Fitting a nanobody to a bacterial adhesin domain-containing protein

How does a binder grip a surface where asparagines, threonines and charged side chains lie among scattered hydrophobic ones? Polar groups give up water when they are buried and need hydrogen-bond partners in return, while hydrophobic groups need a close-fitting cover. That is the problem posed by this site on a bacterial adhesin domain-containing protein. All structures and binding outcomes here are computed predictions, not measurements.

The target, possibly one domain of the full protein: MNIVKITNGKLELRKPNGSLIRTIKSSGVINGDINQDGSLILVTTDKGQVELRKESGSLIRTIASTNSTNARFSGQDILVTKTNGKIEVRKESGSLIRTI

The starting nanobody: EVQLVESGGGVVQPGGSLRLSCAASGFIFRLSVMYWYRQAAGIERELIASITPSSRTYYVDSVKGRFTISRDNSENTMYLQMNSLRAEDTGLYYCAKQEVNYGFISSQGPLPKHVWGQGTLVTVSS

Here is the predicted structure of the unmutated complex.
């Protein structure tokens, strides 16, 4: 199962043994996550955006546009942590389900 | 090793000012979201301010307009300027950073934990 690694603002897709597959985003990355099968990647940027990307690096959509500090996959949903400490539960489409 | 060291706490009269500092090491400060929390006796820690790498800020309503969070990326230091202090501002003030996710495969793993400093005491005495 592939993994992601963040080094100096760069988000990399890597094999479990640590070998680089590709760079997903070269700068401005503050957090990231990868789903269970390795097909989807979340990128949280230093501008507070959460991007949903394919493992190829292609942008699918922006899940959250401002004030986000992290994002994680949770089943079929995405948990987005905000600067005020609250967590938005969102669908992969970006639609807000609830705030907790 | 991640270290966060707060300083600048002390005793002050109501209406006074203090400036807290949080010296950071062991991580890439300029890319981290940084937080100030406070804890009054018998109460859970509460988030009072946060600042992003791009210097976007958040303040809880009770401190908005009185407190200013800032960062100096060249010194790896975050600050909290506290003006117009009130008795209810008394407490232990902590700086914190969010742990970064690395190599996470599970969709149900725990949320990242904060890394905390030791705290600096602020007492506003009437």
């Amino acid at each position: 199962m592939n993994i992601v690694k963040i080094t100096n603002g760069k988000l990399e897709l890597r094999k479990p043994n640590g070998s680089l597959i590709r760079t997903i985003k070269s700068s401005g990355v503050i957090n990231g996550d990868i789903n269970q099968d390795g097909s989807l990647i979340l990128v949280t940027t230093d501008k507070g955006q959460v991007e949903l990307r394919k493992e190829s690096g292609s942008l699918i959509r922006t899940i959250a546009s401002t004030n986000s500090t992290n994002a994680r996959f949770s089943g079929q949903d995405i948990l987005v942590t905000k600067t005020n400490g609250k967590i938005e539960v969102r669908k992969e489409s970006g639609s807000l389900i609830r705030t907790i | 090793e991640v270290q966060l060291v707060e300083s600048g706490g002390g005793v002050v009269q109501p209406g006074g000012s203090l400036r807290l500092s949080c010296a950071a090491s062991g991580f890439i400060f300029r890319l981290s979201v940084m937080y100030w929390y406070r804890q009054a006796a018998g109460i859970e820690r509460e988030l009072i301010a946060s600042i992003t790498p791009s210097s976007r800020t958040y303040y809880v309503d009770s401190v908005k307009g009185r407190f200013t969070i800032s960062r100096d990326n060249s010194e790896n230091t975050m600050y909290l300027q506290m003006n117009s202090l009130r008795a209810e501002d008394t407490g232990l003030y902590y700086c914190a950073k969010q742990e970064v996710n690395y190599g996470f495969i599970s969709s149900q793993g725990p949320l990242p934990k904060h890394v905390w400093g030791q705290g600096t005491l602020v007492t506003v005495s009437s």

Numbering is sequential along each chain and follows no antibody scheme. At the start, the binder's CDR1 loop meets target Asn8 and Thr69, CDR2 meets target Asp46, Thr83 and Asn84, and CDR3 reaches target Ile6, Asn31, Gly32 and Arg72. Each step makes replacements in the best design so far and is compared with it.

1. What happens with arginine in place of Ile105, tryptophan in place of Gly109 and tyrosine in place of Leu111, all in CDR3? Result: predicted binding is about the same, and the starting design stays. Trp109 lies against target Asn70, Arg72 and Leu79, but the glycine's backbone hydrogen bond to Arg72 goes, and neither other new residue finds a steady partner. Gains and losses may cancel.

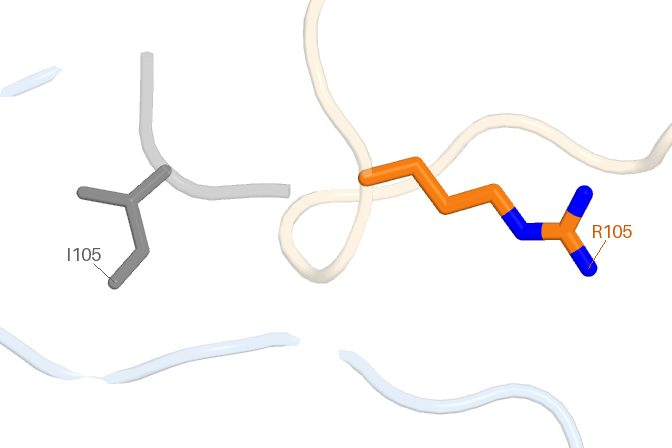
Arginine (orange) in place of Ile105 (gray), with the old binder laid onto the new pose; target residues, blue in close-ups, are too distant to draw here. Dashes in these pictures mark polar contacts in a single prediction; the text follows the consensus of the predictions, so the two can differ.

2. What about arginine in place of Leu31, lysine in place of Tyr58 and phenylalanine in place of Leu111, one in each loop? Result: the variant is far less likely to bind, by the model, and is dropped. It has no reliable placement on the target. Previously Leu31 touched target Asn8 and Tyr58 covered target Thr83 and Asn84; flexible, charged side chains may be poor substitutes.

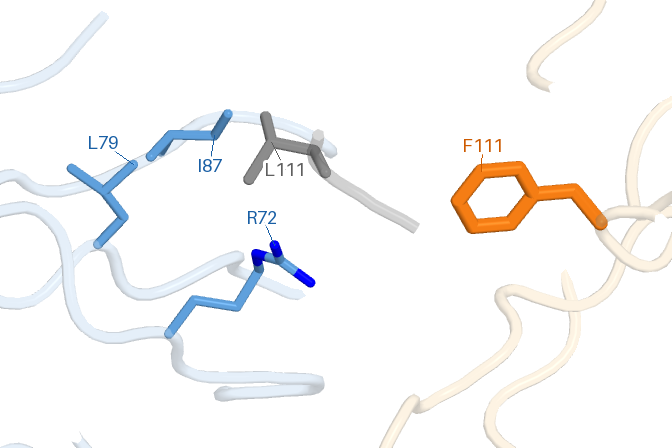
Phenylalanine in place of Leu111, laid onto the earlier pose beside target Arg72, Leu79 and Ile87.

3. How does the binder fare with alanine in place of Tyr35 in CDR1, plus asparagine in place of Gln98 and leucine in place of Asn101 in CDR3? Result: these are predicted to diminish binding greatly and are discarded. Gln98 and Asn101 had hydrogen-bonded to target Asn31, and Asn101 also to the target's Gly32 backbone. The new arrangement is uncertain, but asparagine is shorter than glutamine, and leucine's side chain cannot hydrogen-bond.

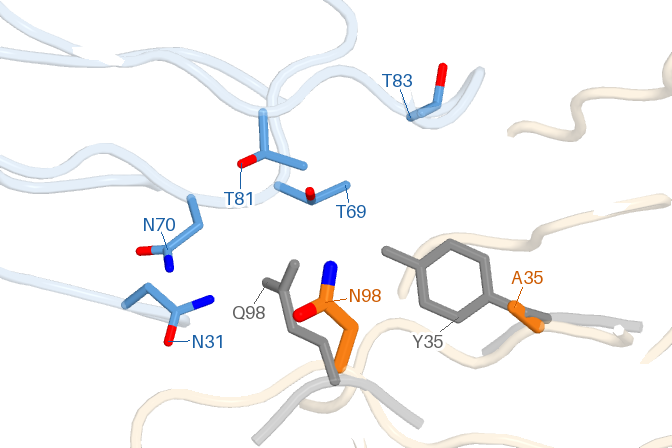
Asparagine in place of Gln98 and alanine in place of Tyr35, near target Asn31, Thr69 and Thr83.

4. What follows from tyrosine in place of Leu31 in CDR1, with asparagine in place of Val100 and tyrosine in place of Phe104 in CDR3? Result: binding is less likely, by the model, so none is kept. No dependable pose emerges. Leu31's packing against target Asn8 or Val100's against target Asn31 may be missed; Phe104 had no steady contact to lose.

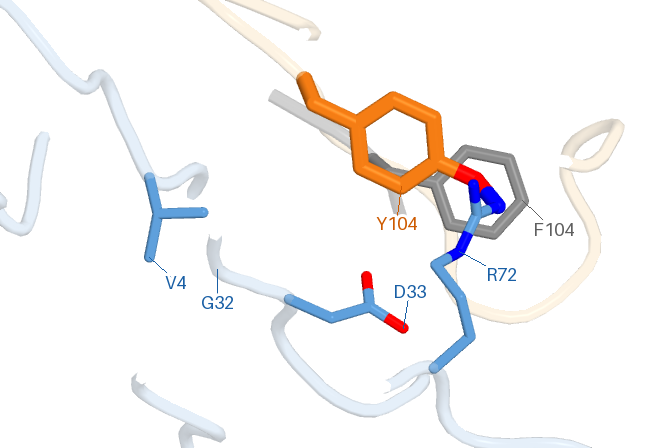
Tyrosine in place of Phe104, with target Val4, Gly32, Asp33 and Arg72.

5. And alanine in place of Val33, threonine in place of Ser50 and aspartate in place of Ser107, one per loop? Result: the set is predicted to diminish binding and is dropped. Val33 had rested on target Thr69, Ser50 had hydrogen-bonded to the target's Thr83 backbone, and Ser107 was peripheral. Without a trustworthy new pose, the cause stays open.

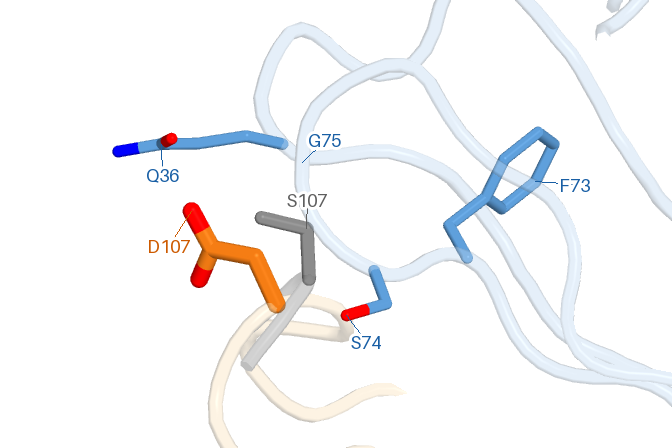
Aspartate in place of Ser107, near target Gln36 and Phe73.

6. What comes of arginine in place of Ser54 in CDR2, with serine in place of Gly109 and tyrosine in place of Pro110 in CDR3? Result: they are predicted to boost binding and are carried forward. Position 54 trades a hydrogen bond to the target's Asp46 backbone for a salt bridge with its side chain, despite the positive target Lys47 nearby. Tyr110 settles against target Leu79. These gains plausibly outweigh the backbone bonds to target Arg72 lost at positions 109 and 110.

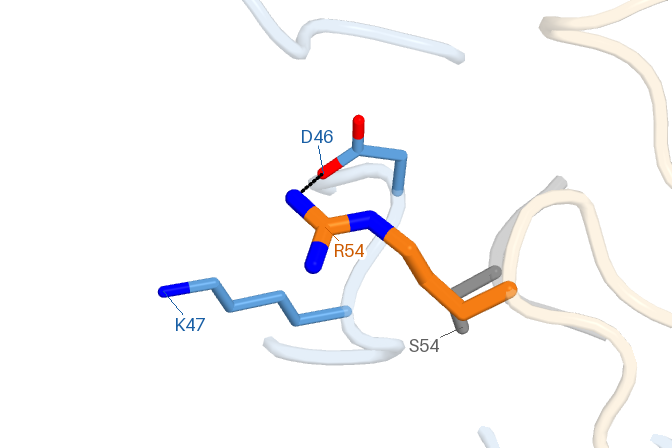
Arginine in place of Ser54, beside target Asp46 and Lys47.

7. What of serine in place of both Thr52 and Tyr58 in CDR2, with leucine in place of Gln98 in CDR3? Result: by the model, binding is much less likely, and the set is discarded. The binder cannot be placed reliably. Thr52 only grazed the target, so likelier causes are losing Tyr58's ring over target Thr83 and Asn84 or Gln98's hydrogen bonds to target Asn31 and Thr69.

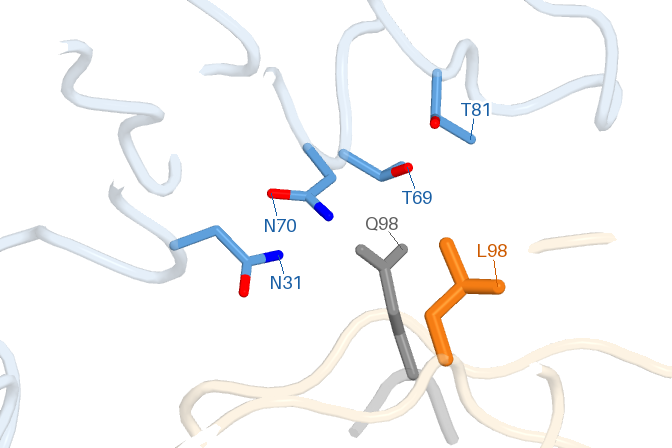
Leucine in place of Gln98, among target Asn31, Thr69, Asn70 and Thr81.

8. What do asparagine in place of Arg56 in CDR2 and tyrosine in place of Leu111 in CDR3 do? Result: this variant is more likely to bind, by the model, and becomes the best design so far. Asn56 keeps the hydrogen bond to target Asn67, while position 111 leaves target Ile87 and only brushes Arg72. These contacts do not explain the gain.

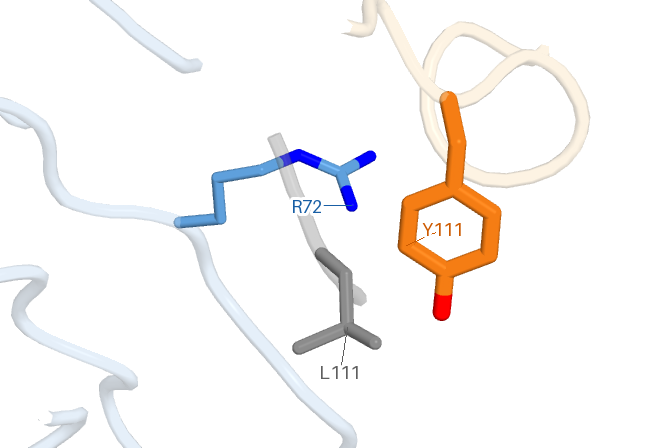
Tyrosine in place of Leu111 near target Arg72, with the old binder laid onto the new pose.

9. How about leucine in place of Asn56 in CDR2, with threonine in place of Tyr102 and leucine in place of Gly103 in CDR3? Result: predicted binding diminishes, and none is retained. A backbone pairing between Gly103 and target Val4 gives way to one between Thr102 and target Ile6. Leu56 touches target Asn67 without hydrogen-bonding, and binder Val100 leaves Ile6. New packing by Leu103 and binder Phe104 apparently does not compensate.

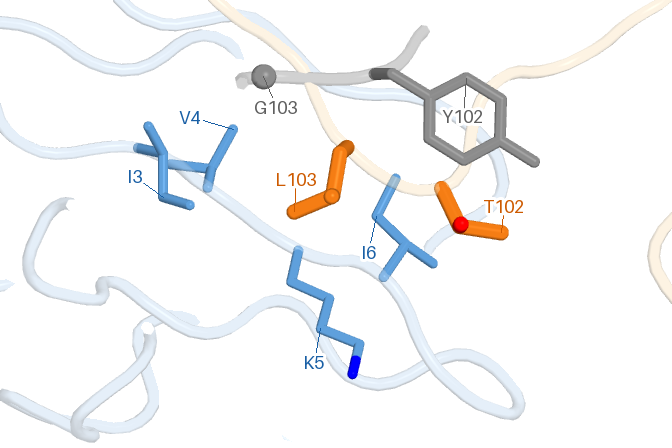
Leucine in place of Gly103 and threonine in place of Tyr102, along target Ile3 to Ile6.

10. What if CDR3 carries histidine in place of Val100, asparagine in place of Gly103 and tyrosine in place of Gln108? Result: the replacements are predicted to boost binding, and all stay. His100 rests on target Ile6 as valine did, and the other two lack steady contacts. However, binder Glu99, Asn101 and Tyr102 gain hydrogen bonds to target Asn31, Ala71 and Ile6, respectively, suggesting a better-seated loop.

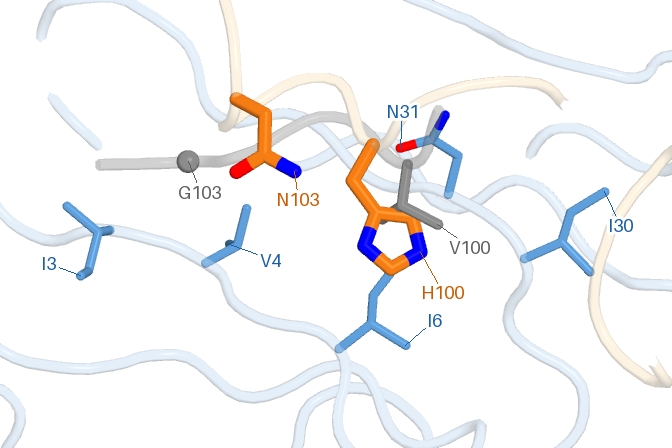
Histidine in place of Val100 and asparagine in place of Gly103, with target Val4, Ile6 and Asn31.

11. In the same loop, what about glutamine in place of Tyr102, glycine in place of Asn103 and tyrosine in place of Phe104? Result: the model makes binding less likely, so they are set aside. The pose shifts, and the loop pairs its backbone with target Val4 and Ile6. Binder Gln98 loses its hold on target Thr69 and Asn70, and binder Glu99 its bond to Asn31, which may cost more than the pairing returns.

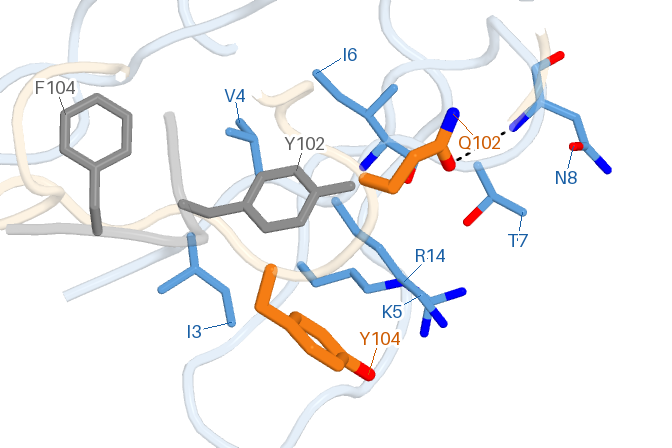
Glutamine in place of Tyr102 and tyrosine in place of Phe104 along target Ile3 to Asn8, with the old binder laid onto the new pose.

12. What happens with tyrosine in place of Phe104, glycine in place of Ser107 and leucine in place of His114, again in CDR3? Result: binding becomes more likely, by the model, giving a new best design so far. Tyr104 skims target Asn70 and Arg72, and the others make no lasting contact. The benefit may be indirect: binder Ser106 now hydrogen-bonds to Arg72, and binder Gln98 bonds to the side chain of target Thr69 instead of its backbone.

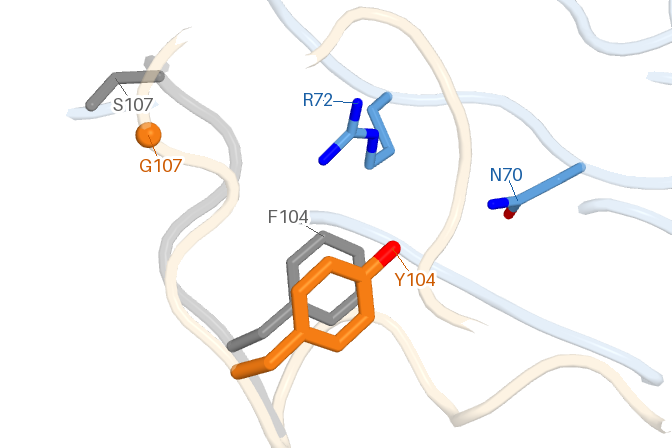
Tyrosine in place of Phe104 and glycine in place of Ser107, with target Asn70 and Arg72.

13. What follows from serine in place of Arg54 in CDR2 and glutamate in place of both Tyr102 and Tyr110 in CDR3? Result: they are predicted to diminish binding sharply and are dropped. The pose shifts and the salt bridge to target Asp46 disappears. Tyr102 had covered target Val4, Lys5 and Ile6, and Tyr110 target Leu79 and Ile100. The glutamates hardly engage, perhaps because their charge suits these largely hydrophobic patches poorly.

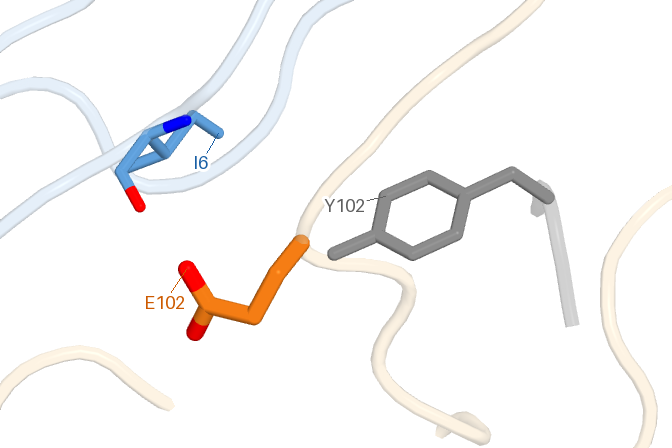
Glutamate in place of Tyr102 near target Ile6, with the old binder laid onto the new pose.

14. How does CDR3 respond to methionine in place of Asn101 and leucine in place of Tyr110? Result: the variant is far less likely to bind, by the model, and is not kept. Asn101 had hydrogen-bonded to target Asn31, Asn70 and the backbones of Gly32 and Ala71; methionine, lacking a side-chain amide, merely grazes Gly32. Leu110 retains target Ile100 but loses Leu79 and Arg72. Either replacement could be responsible.

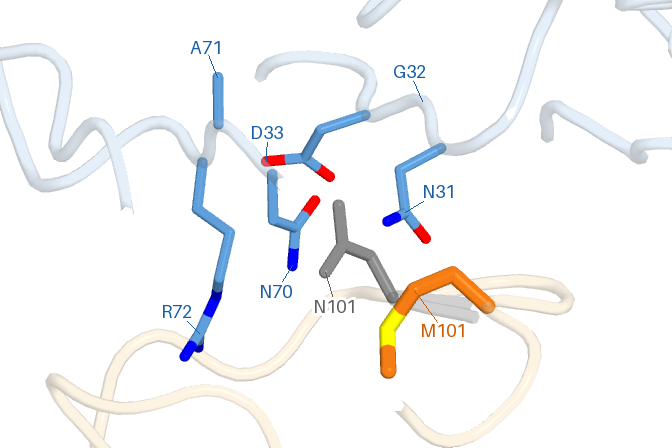
Methionine in place of Asn101, among target Asn31, Gly32, Asn70 and Ala71.

15. What about serine in place of Arg54 in CDR2, with valine in place of His100 and phenylalanine in place of Tyr111 in CDR3? Result: predicted binding diminishes greatly, and the best design so far stands. Phe111 preserves the tyrosine's current contact with target Ile87. More plausible causes are the lost salt bridge to target Asp46, position 100's departure from target Ile6, and hydrogen bonds lost between neighboring binder residues and target Asn31.

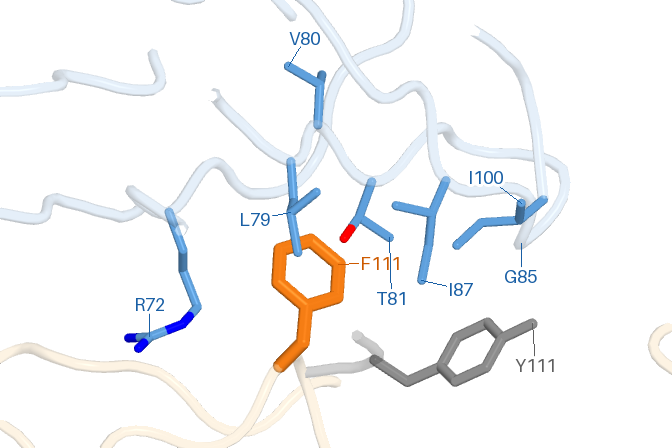
Phenylalanine in place of Tyr111, near target Leu79, Thr81 and Ile87.

16. And serine in place of both Arg54 in CDR2 and Asn101 in CDR3, with alanine in place of Tyr111? Result: the model finds binding much less likely, and the set is discarded. No credible pose remains. The shorter side chains probably cannot sustain the salt bridge to target Asp46, the hydrogen bonds around target Asn31 or the packing against target Ile87.

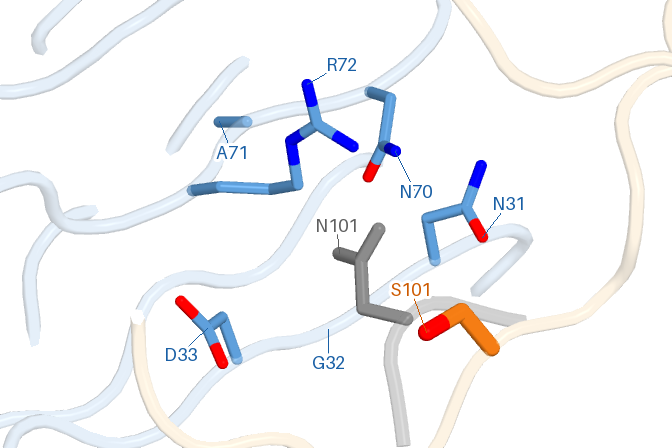
Serine in place of Asn101, with target Asn31, Gly32, Asn70 and Arg72.

The best design overall comes from step 12 and is far more likely to bind than the start, by the model. It carries Arg54, Asn56, His100, Asn103, Tyr104, Gly107, Tyr108, Ser109, Tyr110, Tyr111 and Leu114.

Its sequence: EVQLVESGGGVVQPGGSLRLSCAASGFIFRLSVMYWYRQAAGIERELIASITPRSNTYYVDSVKGRFTISRDNSENTMYLQMNSLRAEDTGLYYCAKQEHNYNYISGYSYYPKLVWGQGTLVTVSS

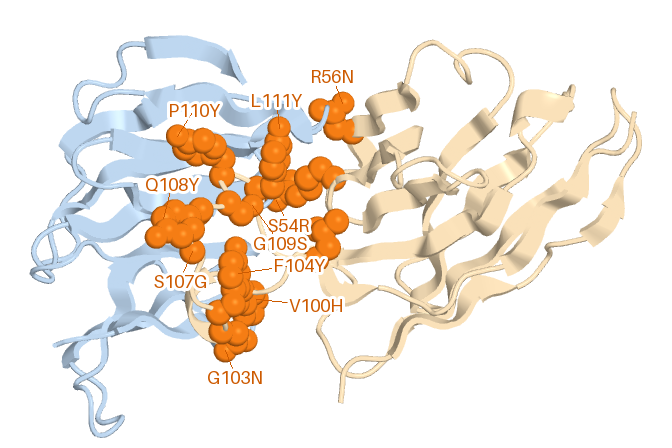
The final complex, with the target pale blue, the binder pale orange and side chains that differ from the start as orange spheres.

What does this target want from a binder? Because replacements always come in groups here, each position's role is an inference. At the polar center, the predictions favor amides: binder Gln98 bonding to target Thr69 and Asn70, and binder Asn101 to target Asn31, Asn70 and nearby backbone. Around it they favor rings, with binder His100 and Tyr102 on target Ile6, Tyr110 on target Leu79 and Ile100, and Tyr111 on target Ile87. In CDR2 they favor Arg54 opposite target Asp46, a hydrogen-bonding Asn56 beside target Asn67, and Tyr58 over target Thr83 and Asn84.

The predictions argue against shortening the central amides or making them hydrophobic, giving up the salt bridge, or exchanging the contacting tyrosines for small or charged residues. They favor loop changes that preserve the central hydrogen bonds over those that gain contacts at their expense.